Scientist: An aspartate on one of the target's helices meets both a tyrosine and an arginine of the starting nanobody. The target is a DUF1048 domain-containing protein from Paenibacillus, or possibly one domain of it: MSINDIIVGKKKWRAHVSRVKALPQDYQIVYKEIQKYLFKVGTVELTDWTGLLSGIIDLFEEGAVLGKGVFEVTGSDVAAFCDDLIKDSNT

The nanobody, numbered sequentially along its chain, starts as: EVQLVESGGGLVQPGGSLRLSCVGSGRYRYLATMGWYRQAPGQEPEFLARISRLDVTEYADSVKGRFTISRDLAKSTVYLQMDYLKPEDTAVYYCNADLSYRGRDAWGQGTQVTVSS

In silico complex, binder last:
């Protein structure tokens, strides 16, 4: 891991934290649960982590702009939402 | 890595309809904005339609009112319903997954649509 990789990683992490803090409270709570779940299942490559979180934040920002509640975006089963994000096939 | 497979192309008469399907596989496909493009021989690729993960749609003016994009998240499938087809709609149609958060797009192999009088 290079010094440039560390600097870029810290920059993206701070941008993610700032974006999440700007979301409505229900989105922030669910985002933190998603992070814990995806880390616990242990199948997300380190190199995918910042991209995956960025994609989730993009989705949540779109939902908030549309005036949707967080469960209208993820469904009521947040673990199932996460499983769908990381599965390789439809079946 | 996301992989896309189009189907539903073929030969149709002017005024007819076709429904294209795009089945996606691979990790993170559910975060992508999905779209359809087409390219006729000797022409630049043309954007047709896209649909966000939250079903927000956008259409090119050239197809507005005739084409409808939709998706079935459970089947990881995106559709393009094409109505009132014209000879000018003859092209290879491509499905696209916009993975801009990873810095690149995924593309299908294309499906031929031919509108012939």
């Amino acid at each position: 891991m290079s010094i440039n990789d560390i600097i870029v990683g810290k920059k993206k992490w701070r941008a993610h934290v700032s974006r999440v803090k700007a979301l409505p409270q229900d989105y922030q709570i669910v985002y933190k649960e998603i992070q814990k779940y995806l880390f616990k299942v242990g199948t997300v490559e380190l190199t995918d982590w910042t991209g995956l979180l960025s994609g989730i934040i993009d989705l949540f920002e779109e939902g908030a702009v549309l005036g949707k509640g967080v469960f209208e975006v993820t469904g009521s089963d947040v673990a199932a939402f996460c499983d769908d994000l990381i599965k390789d096939s439809n079946t | 890595e996301v992989q896309l497979v189009e189907s539903g192309g073929g030969l149709v008469q002017p005024g007819g309809s076709l429904r294209l399907s795009c089945v996606g596989s691979g990790r993170y496909r559910y975060l992508a904005t999905m779209g359809w493009y087409r390219q006729a021989p000797g022409q630049e690729p043309e954007f047709l339609a896209r649909i966000s993960r939250l079903d927000v749609t956008e259409y090119a003016d050239s197809v507005k009112g005739r084409f409808t994009i939709s998706r079935d998240l459970a089947k990881s499938t995106v559709y393009l319903q094409m109505d009132y087809l014209k000879p000018e709609d003859t092209a290879v149609y491509y499905c696209n997954a916009d993975l801009s958060y990873r810095g690149r797009d995924a593309w299908g192999q294309g499906t031929q649509v031919t509108v012939s009088s």

Colleague: That aspartate is Asp48. The target's site runs from there past Gly51 and Gly55 to Leu59, Glu62 and Leu66, with a loop around Asp88 alongside. All structures and binding outcomes here are computed predictions, and none comes from an assay.

Scientist: Is binding impaired by asparagine in place of the binder's Tyr28, together with isoleucine in place of Leu54?

Colleague: Yes, predicted binding is severely impaired. Tyr28, in CDR1, hydrogen-bonds to the target's Asp48 and rests against Leu52 and Ile86. Leu54, in CDR2, sits among the target's Leu59, Glu62, Leu66 and Val73. The mutant has no reliable placement, so either edit could be responsible. The starting design remains the current lead.

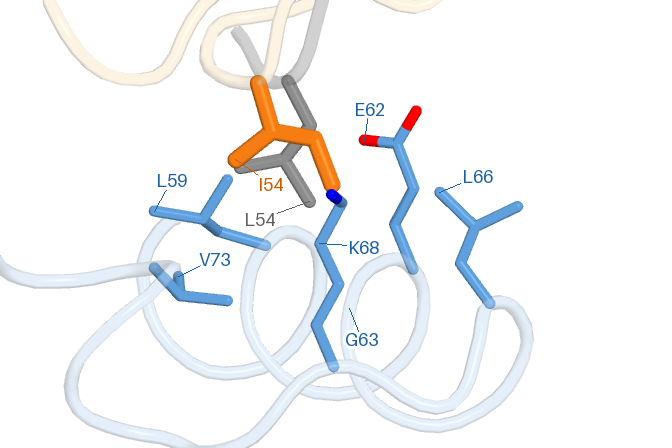
Isoleucine in place of Leu54 near Leu59, Glu62, Leu66 and Val73, with the old side chain gray, the new one orange and target residues blue. Only one of the repeated predictions is pictured each time, with dashes for its possible hydrogen bonds; only those that persist from model to model count as bonds in the text.

Scientist: How does a mutant with threonine in place of Ser52 compare with the current lead?

Colleague: It is predicted to bind more weakly, and is dropped. The binder's Ser52 hydrogen-bonds to the target's Glu62. Threonine keeps a hydroxyl, but its extra methyl may crowd or misalign that bond. The modelled complex is too uncertain to tell.

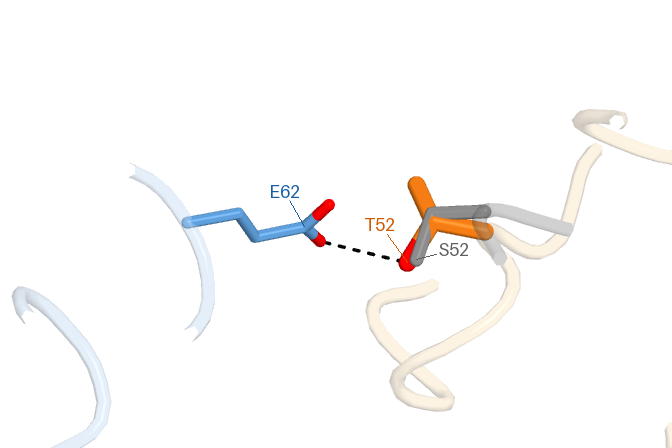
Threonine in place of Ser52, beside the target's Glu62.

Scientist: Does a mutant with valine in place of Leu31 and tryptophan in place of Tyr101 bind less well?

Colleague: Yes, far less well in the prediction. Leu31, in CDR1, touches the target's Gly55, Ile56 and Leu85, while Tyr101, in CDR3, lies over Gly51 and Gly55. Valine may fall short or tryptophan may be too broad, but no dependable structure emerges. Neither edit stays.

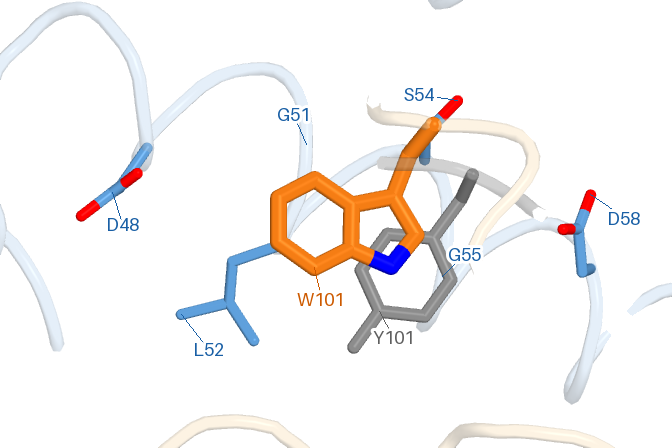
Tryptophan in place of Tyr101, near the target's Gly51, Ser54 and Gly55.

Scientist: Consider tyrosine in place of Leu54. Does it raise, lower or preserve binding?

Colleague: It lowers predicted binding sharply, so leucine stays. The mutant's position on the target is uncertain. I infer that the largely hydrophobic hollow between the target's Leu59, Leu66 and Val73 fits leucine better than a long, rigid ring with a polar tip.

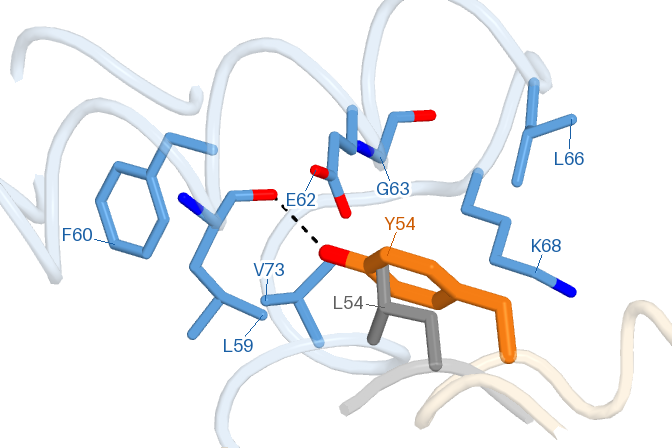
Tyrosine in place of Leu54, among the target's Leu59, Glu62, Leu66 and Val73.

Scientist: Suppose phenylalanine goes in place of Leu54. What happens?

Colleague: Binding is expected to weaken greatly, again without a trustworthy structure, and the edit is discarded. Phenylalanine has no hydroxyl, so polarity alone can't explain the tyrosine result. The ring's size or shape is the likelier obstacle.

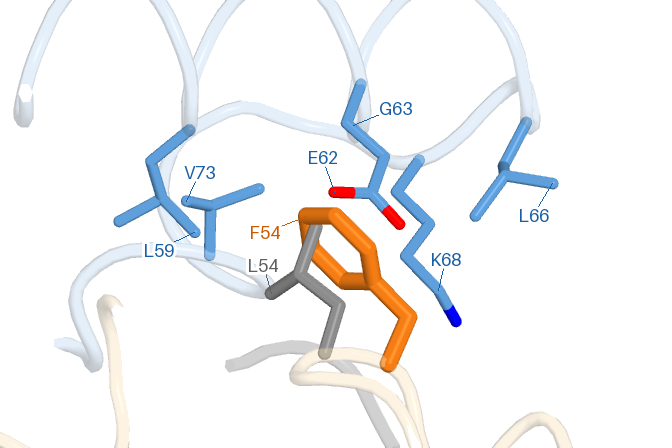
Phenylalanine in place of Leu54, near the target's Leu59, Leu66 and Val73.

Scientist: Do phenylalanine in place of Tyr28 and glycine in place of Tyr30 leave binding unchanged?

Colleague: No, predicted binding goes down, and the pair is dropped. Phenylalanine lacks the hydroxyl for bonding to the target's Asp48, and glycine removes a ring that rests against the target's Asp84 and Lys87. With the new arrangement unresolved, this mutant can't separate their effects.

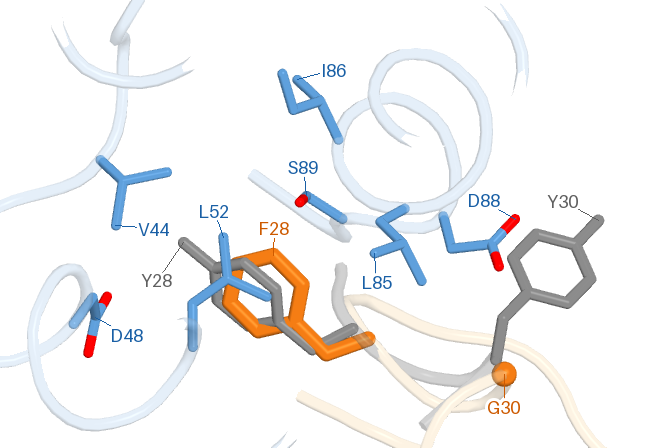
Phenylalanine in place of Tyr28 and glycine in place of Tyr30, with the target's Asp48, Leu52, Leu85 and Ile86.

Scientist: Is binding impaired by glycine in place of Asp55 with phenylalanine in place of Tyr101?

Colleague: Not at all; predicted binding is enhanced, and this becomes the current lead. The binder's position 55 has no lasting target contact before or after. Phe101 covers the target's Gly51 and Gly55 as tyrosine does; glycines leave a flat stretch of helix that suits a ring. The binder's framework Ser76 also gains a hydrogen bond to the target's Asn90. Neither edit can take sole credit.

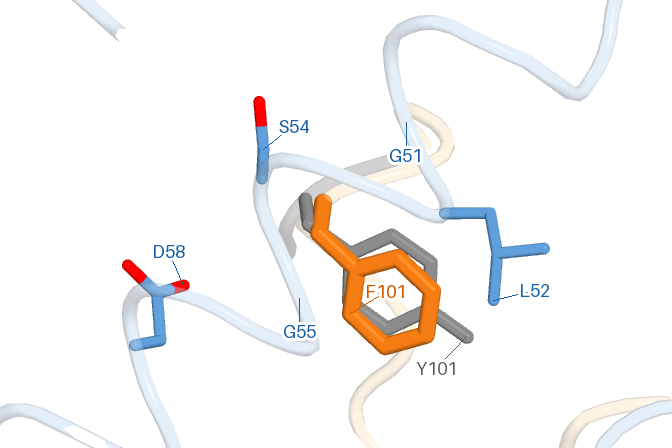
Phenylalanine in place of Tyr101, by the target's Gly51 and Gly55.

Scientist: How does a mutant with leucine in place of Arg102 compare?

Colleague: It is predicted to bind more tightly, and becomes the current lead. Arg102's salt bridge to the target's Asp48 goes, but the binder's Arg104 takes it over, while Leu102 settles against Asp48 and Gly51. Phe101 loses touch with Gly51. The benefit plausibly comes from adding nonpolar packing while a neighbour preserves the charge pairing.

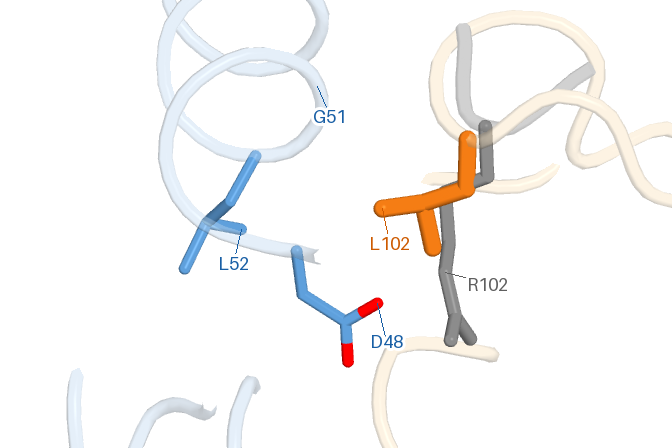
Leucine in place of Arg102, with the target's Asp48, Gly51 and Leu52.

Scientist: Does a mutant with isoleucine in place of Leu54 and leucine in place of Phe101 bind less well?

Colleague: Yes, much less well by prediction, so both are set aside. Ile54, branching closer to the backbone, keeps the target's Leu59, Glu62 and Val73 but misses Leu66. Leu101 touches the target's Ser54 instead of Gly55, and the binder's Leu31 loses its contact with Leu59 in the current lead. New packing by the binder's Val56 and Leu102 apparently doesn't compensate.

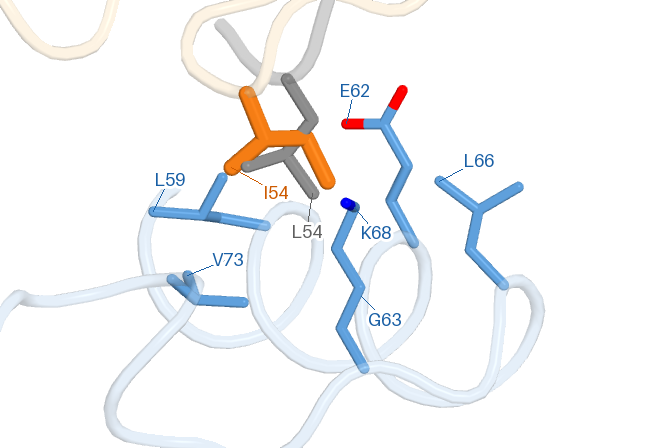
Isoleucine in place of Leu54, with the target's Leu59, Glu62, Leu66 and Val73.

Scientist: Consider isoleucine in place of Phe101. Does it raise, lower or preserve binding?

Colleague: It lowers predicted binding, so phenylalanine stays. Ile101 keeps the target's Gly55 and adds Ser54, but the binder's Leu31 again parts from Leu59. A flat ring may cover this helix better and help position Leu31.

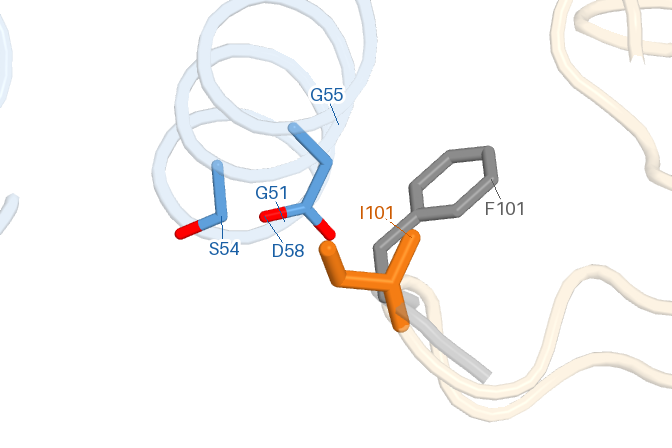
Isoleucine in place of Phe101, near the target's Ser54 and Gly55.

Scientist: Suppose we introduce glutamine in place of Tyr30 and tryptophan in place of Leu54. What happens?

Colleague: Binding is expected to fall steeply, and neither is kept. Gln30 adds a hydrogen bond to the target's Asp84. Trp54 keeps leucine's partners, reaches Gly63 and Lys68, and bonds to Leu59's backbone. Meanwhile, the binder's Tyr28 loses its packing against Asp48, and Val56 leaves Leu66. The bulky ring may displace neighbours, consistent with the other aromatics here, though it isn't tested alone.

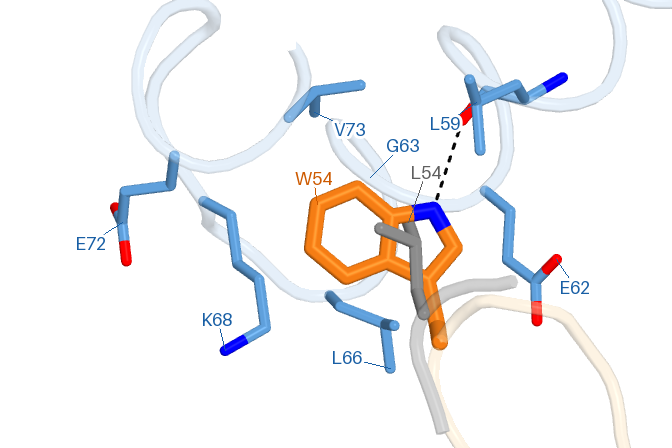
Tryptophan in place of Leu54, with the target's Leu59, Gly63, Leu66 and Lys68.

Scientist: Do aspartate in place of Ser52 and glycine in place of Arg104 leave binding unchanged?

Colleague: No, predicted binding drops a long way, and the current lead stands. Asp52 replaces the hydrogen bond to the target's Glu62 with a nearby like charge, and Gly104 gives up the salt bridge to Asp48. Both probably hurt, since each leaves a target acid without its partner.

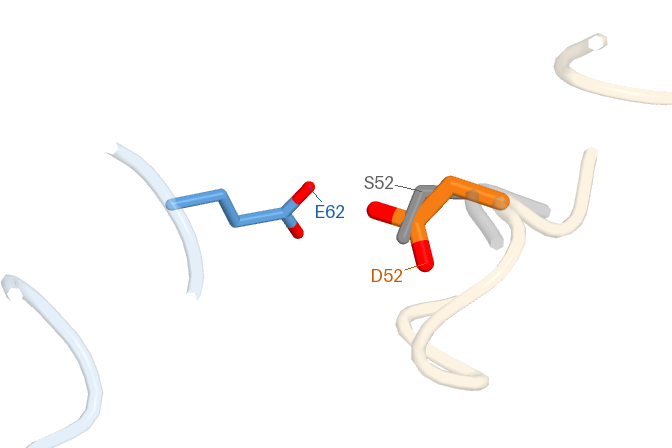
Aspartate in place of Ser52, beside the target's Glu62.

Scientist: Is binding impaired by tryptophan in place of Arg27 with isoleucine in place of Tyr28?

Colleague: Yes, heavily in the prediction, so both are rejected. In the current lead, Arg27 bonds to the backbones of the target's Thr43 and Ile86 and forms a salt bridge with Asp88. Trp27 merely rests against Leu85. Ile28 holds none of tyrosine's contacts, including its backbone bond to Leu85. The whole binder shifts, and Leu102 and Arg104 leave Asp48, suggesting that this CDR1 pair anchors its orientation.

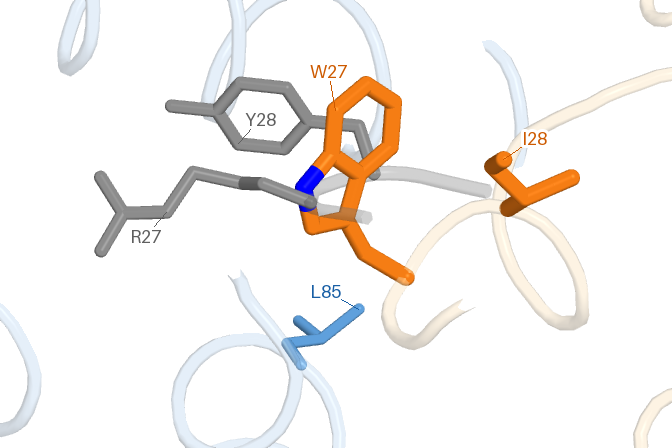
Tryptophan in place of Arg27 and isoleucine in place of Tyr28 near the target's Leu85, with the old binder laid onto the new pose.

Scientist: How does a mutant with glutamate in place of Arg27 and alanine in place of Leu31 compare?

Colleague: It is predicted to bind far more weakly, and is dropped. Glutamate could repel the target's Asp88, and alanine probably can't span Gly55, Leu59 and Leu85 as leucine does. These are chemical inferences, because the mutant finds no convincing position.

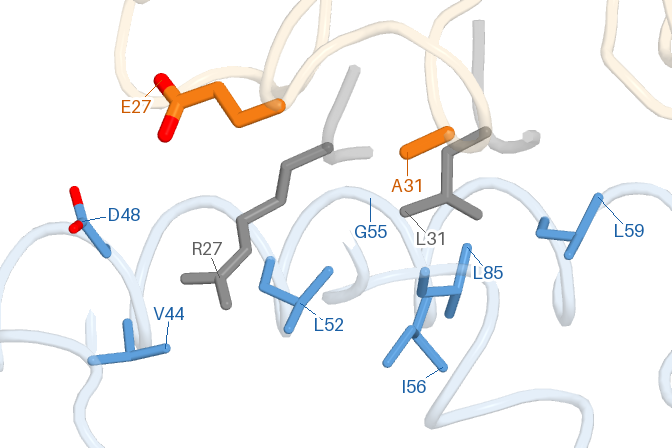
Glutamate in place of Arg27 and alanine in place of Leu31, with the target's Val44, Gly55, Leu59 and Leu85.

Scientist: Does a mutant with isoleucine in place of Gly26 bind less well?

Colleague: Yes, less well as modelled, so glycine stays. Gly26's backbone hydrogen bond to the backbone of the target's Asp88 disappears, as does the binder's Arg29 bond to Lys87's backbone, although Leu31 gains Ile56. Glycine may allow a loop shape that branched isoleucine resists.

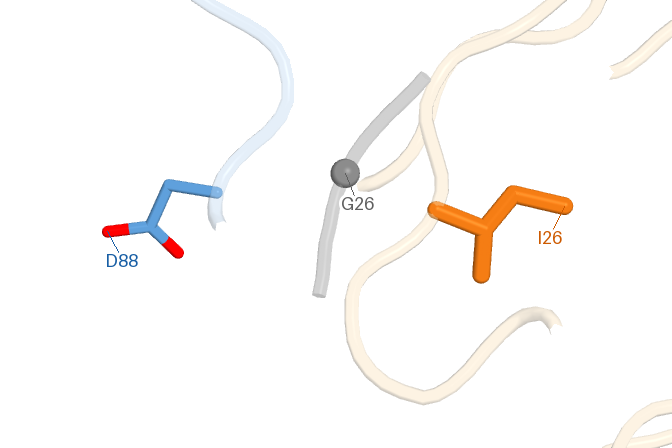
Isoleucine in place of Gly26, near the target's Asp88.

Scientist: Consider glycine in place of Tyr30 with glutamine in place of Asp105. Do they raise, lower or preserve binding?

Colleague: They raise predicted binding, giving a new current lead. Gly30 gives up tyrosine's contact with the target's Asp84 and only grazes Leu85. The binder's position 105 has no stable contact either way, while Phe101 gains the target's Ser54. Contacts hardly explain this; a freer loop or less negative charge near an acidic target might.

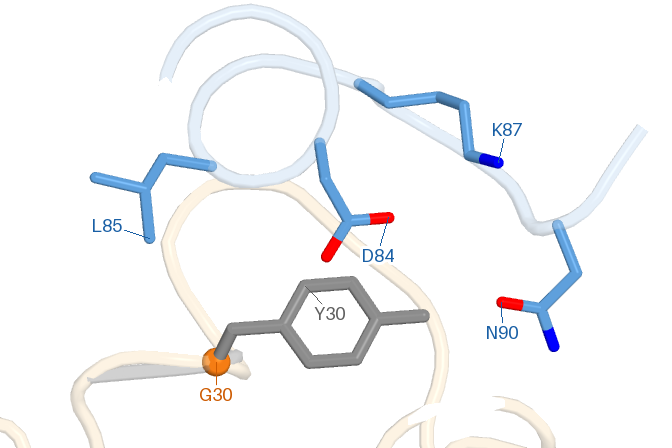
Glycine in place of Tyr30, near the target's Asp84, Leu85 and Lys87.

Scientist: Suppose we introduce tyrosine in place of Arg53 and phenylalanine in place of Leu102. What happens?

Colleague: Binding is expected to weaken greatly, so neither stays. Tyr53 keeps the target's Leu59 but loses the contact arginine makes with Phe81. Phe102 keeps Asp48 and Gly51 and adds Leu52. The lost reach or the added bulk could be responsible.

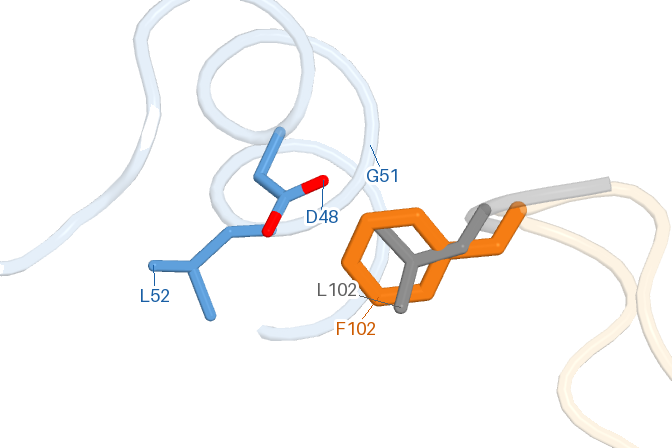
Phenylalanine in place of Leu102, with the target's Asp48, Gly51 and Leu52.

Scientist: Which design comes out best overall?

Colleague: The one carrying glycine in place of both Tyr30 and Asp55, phenylalanine in place of Tyr101, leucine in place of Arg102 and glutamine in place of Asp105. It is predicted to bind far better than the starting design, with a confidently modelled interface: EVQLVESGGGLVQPGGSLRLSCVGSGRYRGLATMGWYRQAPGQEPEFLARISRLGVTEYADSVKGRFTISRDLAKSTVYLQMDYLKPEDTAVYYCNADLSFLGRQAWGQGTQVTVSS

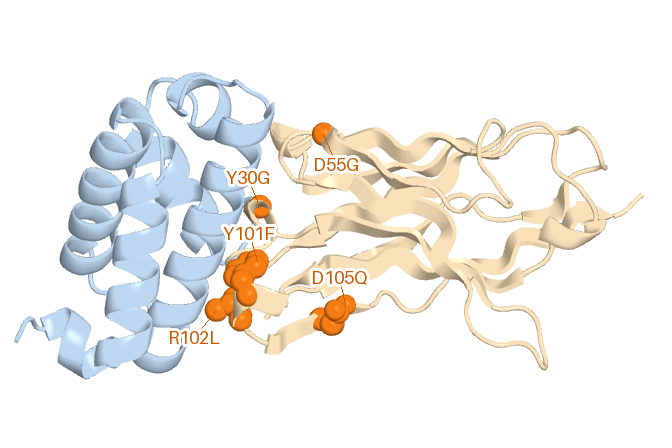
The final complex, with the target pale blue, the binder pale orange and side chains that differ from the start as orange spheres.

Scientist: What does this target want from a binder?

Colleague: The predictions favor a CDR1 with Gly26 and Arg27 against the target's Asp88 loop, Tyr28 against Asp48 and Leu52, and Leu31 reaching Leu59 and Leu85, though only Gly26 is tested alone. In CDR2, they favor small, polar Ser52 facing Glu62, long Arg53 reaching Phe81, and Leu54 in the hydrophobic hollow. In CDR3, they favor flat Phe101 over Gly55 and nonpolar Leu102 beside Gly51, with Arg104 pairing with Asp48. The binder's positions 30, 55 and 105 need no firm contact.

They disfavor aromatic rings at the binder's position 54, isoleucine at 26 or 101, threonine at 52 and, probably, negative charges facing the target's Glu62 or Asp88.